# Shaping an antibody against a DUF3006 protein

The target is a DUF3006 domain-containing protein from Bacillaceae, possibly just one domain of it. Its site combines strands, an acidic loop and a helical surface. The binder is an antibody Fv, numbered sequentially along each chain. Every structure and outcome here is computed, and none is measured.

Target: MKSDKYTIDRFEGNLVVLLLREDESIEKVIPEEQLGSSYREGDILEISFDEYGGVKRADYLKDETETAREKARNLLNKLKDK

Starting design: VH: QVQLQESGPGLVKPSETLSLTCTVSGGSVSEGNVQWGWIRQPPGKGLEWIGSINYKGIAAYNPSLKSRVTISVDTSKNQFSLKMNSMTAADTAVYYCARFSPVPIDVSFGFYVRVILYWGQGTLVTVSS VL: QSALTQPPSVSGAPGQRVAISCTGSSADIGRGRTWHWYQQLPRTAPKLLIYGNNKRLSGVPDRFSGSQSGTSASLVITGLQPEDEADYFCQSRVRGIGLRVFGTGTKVTVL

Folding the sequences together gives this model.
């Protein structure tokens, strides 16, 4: 039962694009309905998949999401000054 | 065999707006899970990502340029475009349009990376006062 | 300009080995990240060479190889040939904001 952390990057129709939290160059696309709840861009989830690629469990990581949003905001501010 | 071709003026006056169009042939701008974007290269220098857009209009931009850049898509003409306001001499560069494609790195787990497989030939834009 | 740092040039005789480094300038660029490499022949657009750190695009000779360690990546050309004379750019993504960043570029000269 293996899980990893994912960032929701965007929604494209009935699909959601996930980024692997450890390396956001890596993308995974799943049907939105597999998440079982409404989420928004930038939310960080811990997701486990079954052997057929379906979502077995998805947990919202509130503290990590808030921290990541703050870090992203700070980095964006630094890059705008360049 | 997708092909991309930039079109637009080669000369822009300082403070004016650059407008470039990329025409796509051999494929469709409406293709799912693909992004269309712009990259520039000052003469003799490196590459700078400007931004990208998908056919539904979801765009991402380089933060250093975001305040003056708009990328749009016209599915009826099979084109996408770049507008960049307030041009200066520092914006002189070859501008490339590009197709950002998903390429699998783990097929069984469905992991992809996003790379540029198709580039336009590039168009030089000079900003001259 | 914020960019991934590469040496401006490297050179080698035909048949020799050259290596091009690419180093991120902050902890959020390049550390444990996936790297891609593009080749740009004179007066042409760049072309993808290596993706996913070490995977060659179809048609790329096996004398090209890539690796990464920490915040750095490396492109190695063994058996250097005259047609390898080009500019080479690494590329990665900044975590958390989706910014795509290219390296400063390395000119490979075949002596």
């Amino acid at each position: 039962m293996k899980s990893d952390k994912y960032t929701i990057d965007r929604f494209e129709g009935n699909l959601v694009v996930l980024l692997l939290r450890e390396d956001e160059s890596i993308e995974k696309v799943i049907p939105e309905e597999q998440l079982g709840s409404s989420y928004r861009e930038g939310d960080i989830l811990e997701i486990s998949f079954d052997e057929y690629g379906g979502v077995k469990r998805a947990d919202y990581l509130k503290d990590e999401t808030e921290t990541a949003r703050e870090k992203a905001r700070n980095l964006l501010n630094k890059l705008k000054d360049k | 065999q997708v092909q991309l071709q930039e079109s637009g003026p080669g000369l822009v006056k300082p403070s004016e707006t650059l407008s470039l169009t990329c025409t796509v042939s051999g494929g469709s701008v409406s293709e799912g899970n693909v992004q269309w974007g712009w990259i520039r290269q000052p003469p003799g220098k490196g590459l700078e990502w400007i931004g990208s857009i998908n056919y539904k209009g979801i765009a991402a931009y380089n933060p250093s340029l975001k305040s003056r850049v708009t990328i749009s898509v016209d599915t009826s003409k099979n084109q996408f475009s770049l507008k960049m306001n307030s041009m200066t001499a520092a914006d002189t560069a070859v501008y490339y349009c590009a197709r950002f494609s998903p390429v699998p790195i783990d097929v069984s787990f469905g992991f992809y990376v996003r790379v540029i497989l198709y580039w336009g030939q590039g168009t030089l834009v000079t900003v001259s006062s | 300009q914020s960019a991934l740092t590469q040496p401006p040039s490297v050179s080698g005789a035909p048949g020799q080995r050259v290596a091009i480094s690419c180093t991120g300038s902050s902890a959020d660029i390049g550390r444990g990240r996936t790297w891609h490499w593009y080749q740009q022949l004179p007066r042409t657009a760049p072309k993808l060479l290596i993706y996913g750190n070490n995977k060659r695009l179809s048609g790329v000779p096996d004398r090209f190889s890539g690796s990464q360690s920490g915040t750095s990546a490396s492109l190695v050309i063994t058996g250097l040939q005259p047609e390898d004379e080009a500019d080479y750019f690494c590329q990665s993504r900044v975590r958390g904001i989706g910014l795509r960043v290219f390296g400063t570029g390395t000119k490979v000269t075949v002596l």

Initially, heavy CDR-H3 lies along target I26, E27 and K28, while the light loops meet target R21 to E24. Light I97 and heavy P63 rest against the helical surface.

## The acidic loop and neighbouring strands

The first mutant pairs light G32S, where glycine grazes target E22 and D23, with light R100E, which has no lasting contact. It is predicted to help binding and becomes the current lead. Serine only brushes target D23 and S25, and glutamate stays clear. Heavy N33 gains a hydrogen bond to target R10, but other polar links disappear, leaving the gain unexplained.

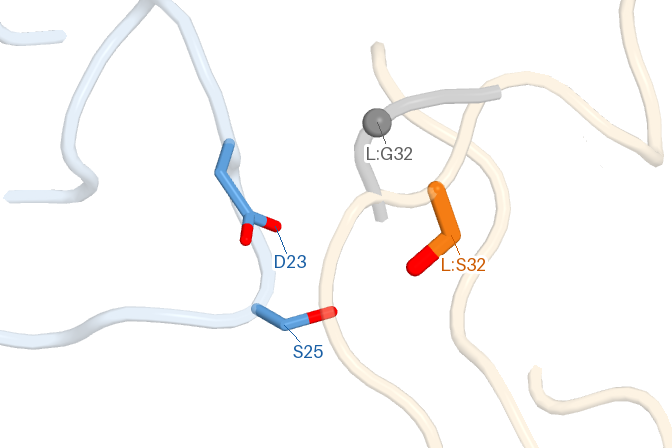
Light G32S near target D23 and S25, with the old side chain gray, the new orange and the target blue. Dashes in these pictures mark polar contacts in a single prediction; a bond that most other predictions lack is treated as absent in the text.

Heavy Q35R replaces a glutamine skimming target R10, and light D28N an aspartate against target L75. The computed result is a large setback, with no reliable pose. Placing arginine beside target R10 may cause repulsion.

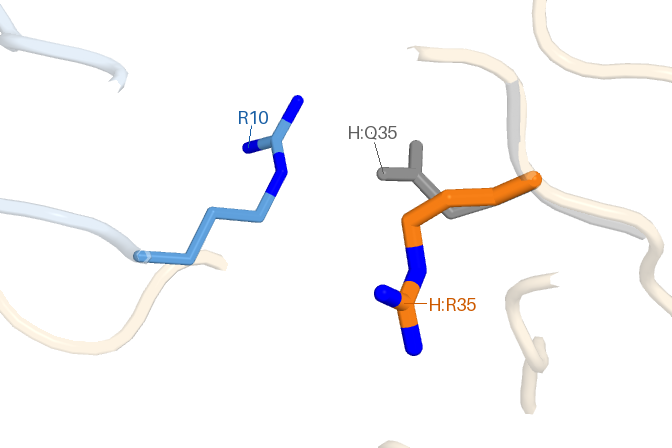
Heavy Q35R beside target R10.

Heavy G32W, light T34Y and light R95W come together. The glycine grazes target E12, the threonine hydrogen-bonds to D23, and the arginine rests on E24. Predicted affinity moves sharply downward, and no credible pose emerges. The aromatic rings may be too bulky.

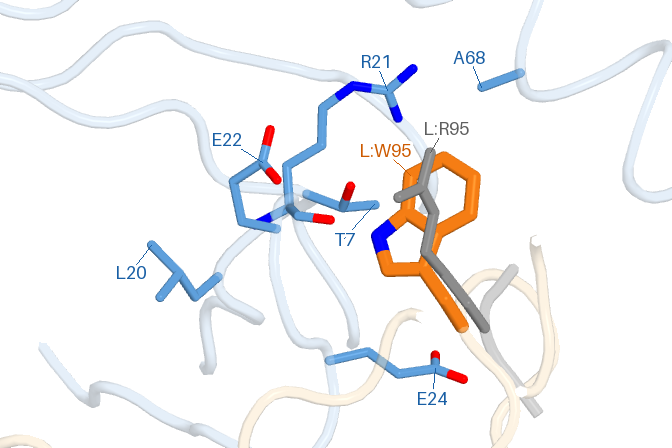
Light R95W with target R21, E22, E24 and their surroundings.

Heavy G110E changes a glycine skirting target E27 to V29. Light R93K changes an arginine bonded to target E27 and the E24 backbone. This mutant is expected to bind less strongly. Glutamate forms a salt bridge with target K28, but heavy F109 loses its backbone bond there. Lysine keeps neither of arginine's links, plausibly for want of its branched tip.

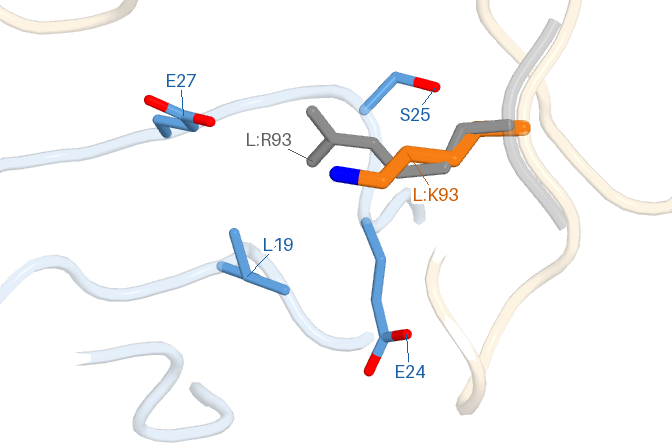
Light R93K near target E24, S25 and E27.

Next come light R33K, T34S and G96L, whose original residues bond to target E22, D23 and E24 respectively. Together they hurt predicted binding. Lysine and serine make backbone bonds to target D23 and S25, while leucine meets A72. The lost E22 salt bridge and lost E24 bonds from light positions 93 and 96 may outweigh these additions.

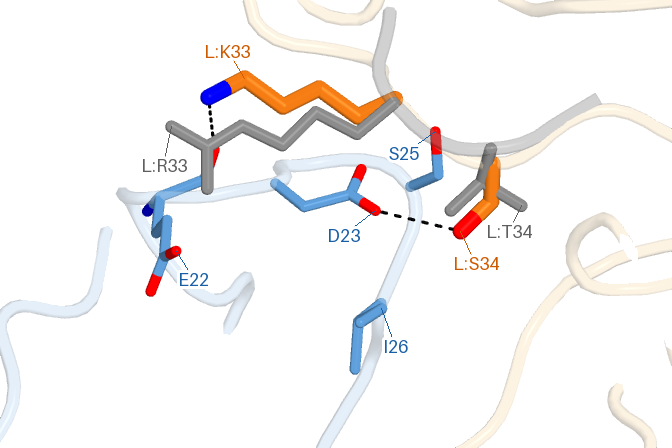
Light T34S and R33K beside target E22, D23, S25 and I26.

Heavy K56F, heavy G110I and light V94P alter residues that lightly touch target E12, K28 and L75 respectively. The prediction is a large setback. Phenylalanine reaches target E12 and G13, but the pose shifts and heavy P63 leaves L76 and L79. The backbone bond from heavy F109 breaks again, suggesting that the neighbouring glycine permits the required loop shape.

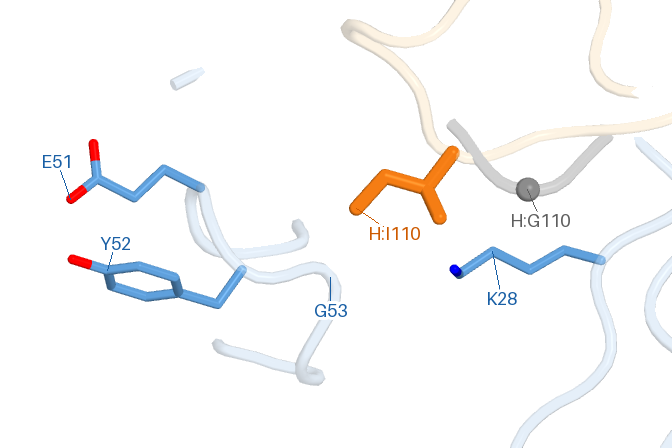
Heavy G110I with target K28, E51, Y52 and G53.

Heavy V113L enlarges a valine grazing target S25, while light R93Y replaces the arginine holding target E24 and E27. Predicted affinity falls steeply, without a dependable pose. Tyrosine cannot supply the salt bridge, and leucine may crowd the strand.

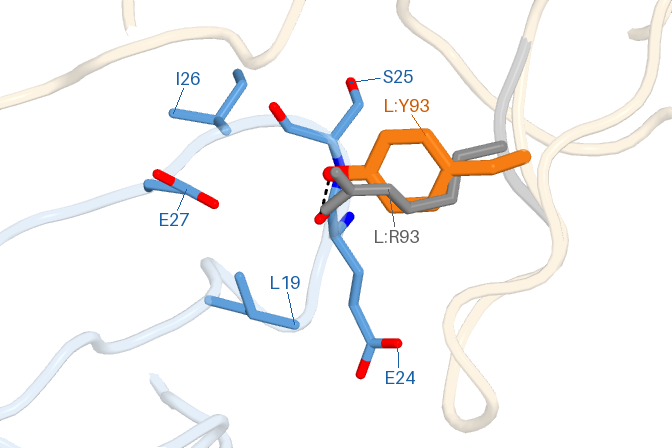
Light R93Y near target E24, S25 and E27.

## The strand face and its edges

Heavy N33L replaces an asparagine bonded to target R10 and E12. Light R95S replaces an arginine lying against target E24, close to R21. The pair is predicted to strengthen binding and becomes the current lead. Leucine keeps the backbone bond to target E12 and settles against L15 and V29, while serine removes a positive charge near R21. Covering nonpolar surface seems the likelier benefit, though neither swap is tested alone.

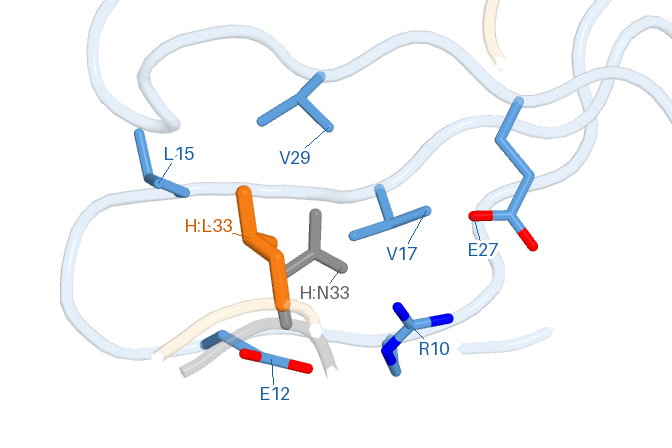
Heavy N33L among target R10, E12, L15, V17, E27 and V29.

Consider light R31F, R33K and L99K. The original residues lean on target R21, bond through the backbone to D23, and brush L79, respectively. Predicted binding is about unchanged, so the current lead stays. Phenylalanine makes no lasting contact, while both lysines roughly preserve the old ones. A new salt bridge from light D28 to target K78 may offset the loss.

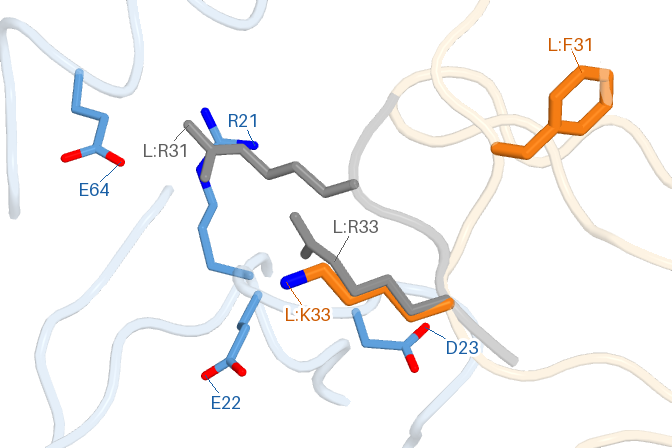
Light R33K and R31F with target R21, E22, D23 and E64.

Heavy P102R and light G98K change residues with no persistent contact. Heavy R114T changes an arginine paired with target E27 but close to R10. The computed verdict is an improvement, and all three enter the current lead. Heavy R102 takes over the E27 salt bridge, and heavy T114 adds a hydrogen bond. Light K98 reaches target E41 and the D9 backbone. Relocating positive charge probably satisfies these acids with less repulsion from target R10.

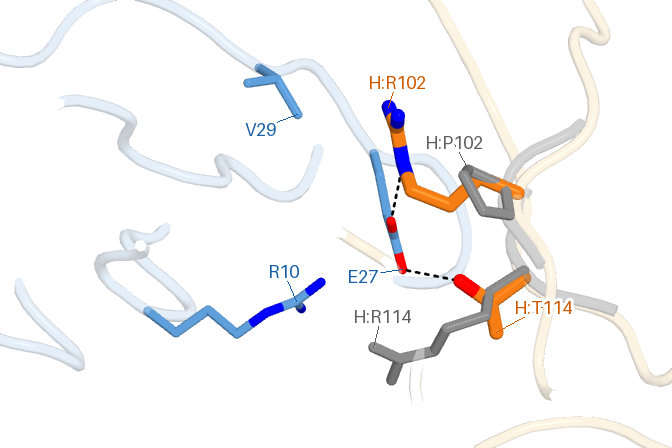
Heavy R114T and P102R with target R10, E27 and V29.

Heavy Y112R changes a residue paired backbone to backbone with target E27, and light S32T one grazing target D23 to S25. Predicted affinity drops sharply. The pose shifts, arginine only skims target D9 and E24, and threonine loses touch. The lost strand pairing is a plausible cause.

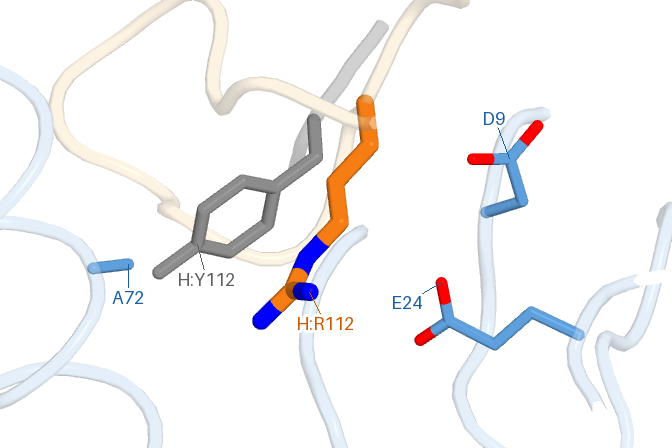
Heavy Y112R with target D9, E24 and A72.

Heavy N54Y, heavy F109L and light S95R alter residues hydrogen-bonded to target E12, K28 and E24 respectively. The mutant should bind about as strongly, by prediction, and is not kept. Tyrosine lies against target R10, and leucine preserves the K28 bond, which needs only backbone. Arginine bonds to the target R21 backbone as light R31 lets go, apparently an even trade.

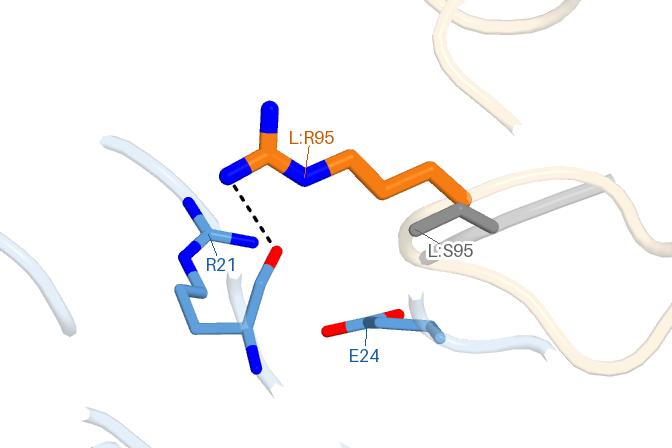
Light S95R beside target R21 and E24.

Heavy L33F enlarges the leucine covering target L15 and V29. Light T34P removes the hydroxyl bonded to target D23. Predicted binding suffers greatly. Phenylalanine keeps the nonpolar contacts but loses the backbone bond to target E12, and proline cannot donate a hydrogen bond. The heavy R102 salt bridge also goes. Either swap could be distorting the fit.

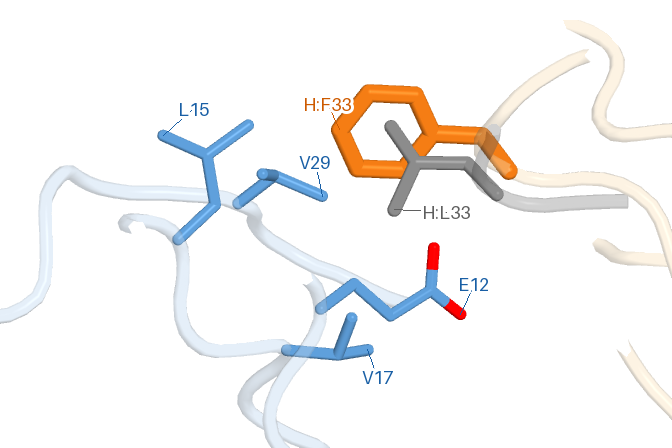
Heavy L33F among target E12, L15, V17 and V29.

## Around target E27 and the adjoining loop

Heavy N54S shortens the partner of target E12, and heavy R102Q neutralises the partner of E27. The predicted change is neutral, and the current lead stands. Serine only grazes E12, but glutamine hydrogen-bonds to E27, suggesting that an uncharged donor can serve here.

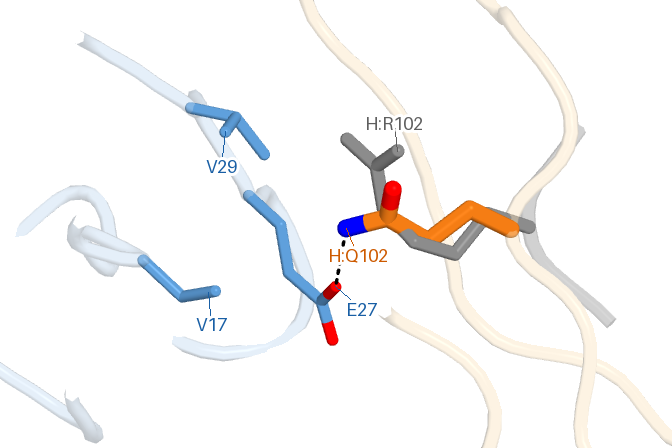
Heavy R102Q with target V17, E27 and V29.

Heavy G110E returns, beside target K28, with heavy T114N at the E27 hydrogen bond and light R33N at the D23 contact. Predicted affinity moves downward. Heavy N114 keeps its bond, while light N33 largely withdraws. Glutamate again pairs with target K28 as heavy F109 loses its backbone bond, reinforcing the case for glycine.

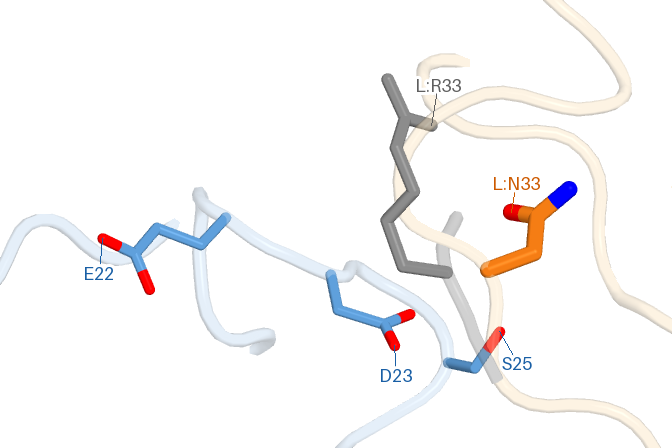
Light R33N near target E22, D23 and S25.

Heavy V113F enlarges a residue brushing target S25 and I26, and heavy T114H replaces a donor to E27. This mutant is expected to bind far less strongly. Histidine keeps the bond and phenylalanine meets target I26, but heavy F111 moves from target L20 to Y6. Extra bulk may displace the loop, consistent with the V113L mutant.

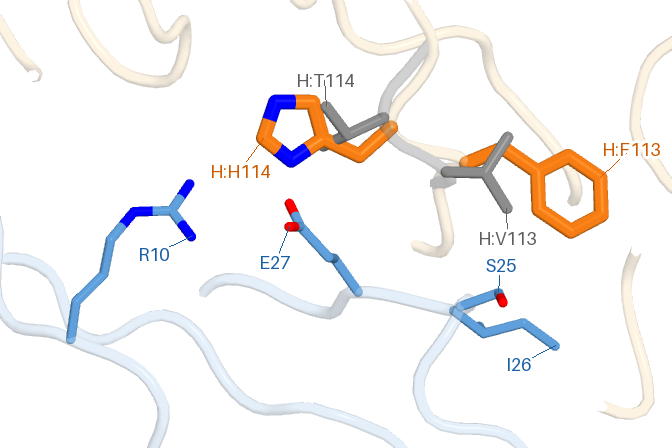
Heavy T114H and V113F with target R10, S25, I26 and E27.

Heavy G32D changes the glycine near target E12. Heavy F111P removes the ring lying across target L20, I26 and K28. Predicted binding is badly hurt, with no trustworthy pose. Proline probably sacrifices a nonpolar anchor, while aspartate may repel E12 or, like tryptophan earlier, lack room.

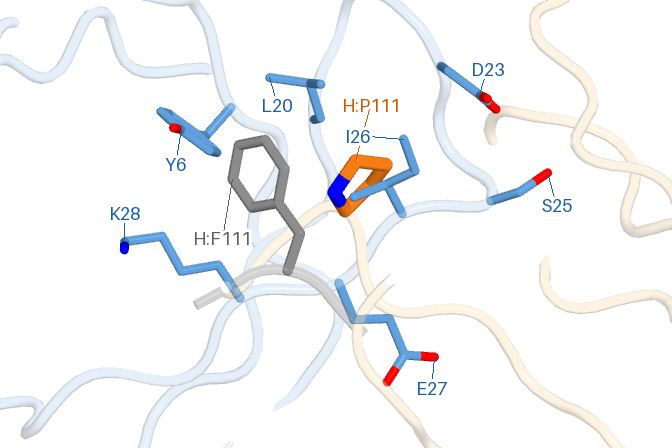
Heavy F111P laid onto the earlier pose, with target L20, I26, K28 and neighbours.

Light S32R and R33H change a serine skimming target D23 to S25 and an arginine whose backbone bonds to D23. The computed outcome is neutral, and neither is kept. The new arginine forms a salt bridge with target E22, but histidine scarcely reaches D23 and light R31 loses bonds, so the changes may cancel.

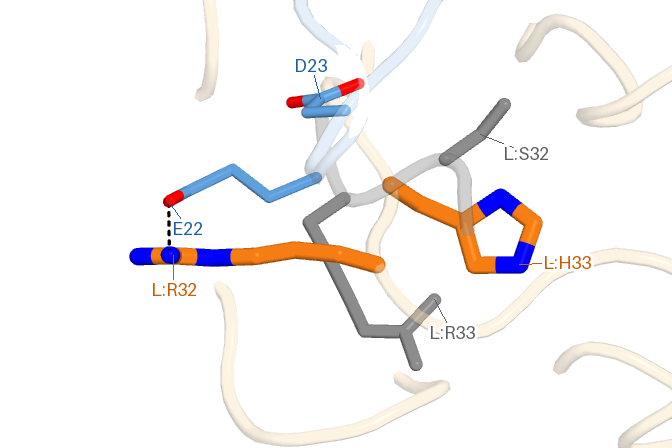
Light S32R and R33H beside target E22 and D23.

## What this target wants

The best design carries heavy N33L, P102R and R114T, and light G32S, R95S, G98K and R100E. It is predicted to bind far better than the start, with a confidently modelled interface.

Final design: VH: QVQLQESGPGLVKPSETLSLTCTVSGGSVSEGLVQWGWIRQPPGKGLEWIGSINYKGIAAYNPSLKSRVTISVDTSKNQFSLKMNSMTAADTAVYYCARFSRVPIDVSFGFYVTVILYWGQGTLVTVSS VL: QSALTQPPSVSGAPGQRVAISCTGSSADIGRSRTWHWYQQLPRTAPKLLIYGNNKRLSGVPDRFSGSQSGTSASLVITGLQPEDEADYFCQSRVSGIKLEVFGTGTKVTVL

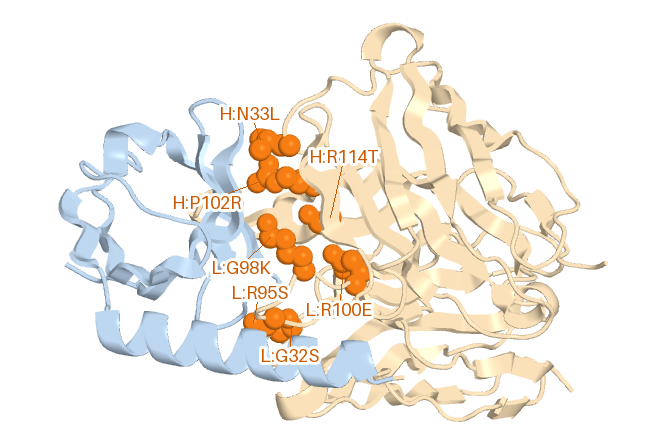
The final complex, target pale blue and binder pale orange, with changed side chains as orange spheres.

The predictions favor nonpolar cover: leucine at heavy 33 over target L15 and V29, heavy F111 across L20 and I26, and light I97 and heavy P63 on the helical surface. They also favor preserving the backbone bonds from heavy 109 and 112 to target K28 and E27.

Target E27 suits a set of donors: light R93, arginine or glutamine at heavy 102, and threonine at heavy 114. Light T34 serves target D23, and light K98 serves E41. Heavy 54 and the heavy 109 side chain appear more tolerant.

Since the swaps come in groups, the cautions are inferences. The predictions favor keeping glycine at heavy 32 and 110, avoiding bulk at heavy 113, and keeping positive charge away from target R10. A new salt bridge does not appear to repay a broken backbone bond along the strand.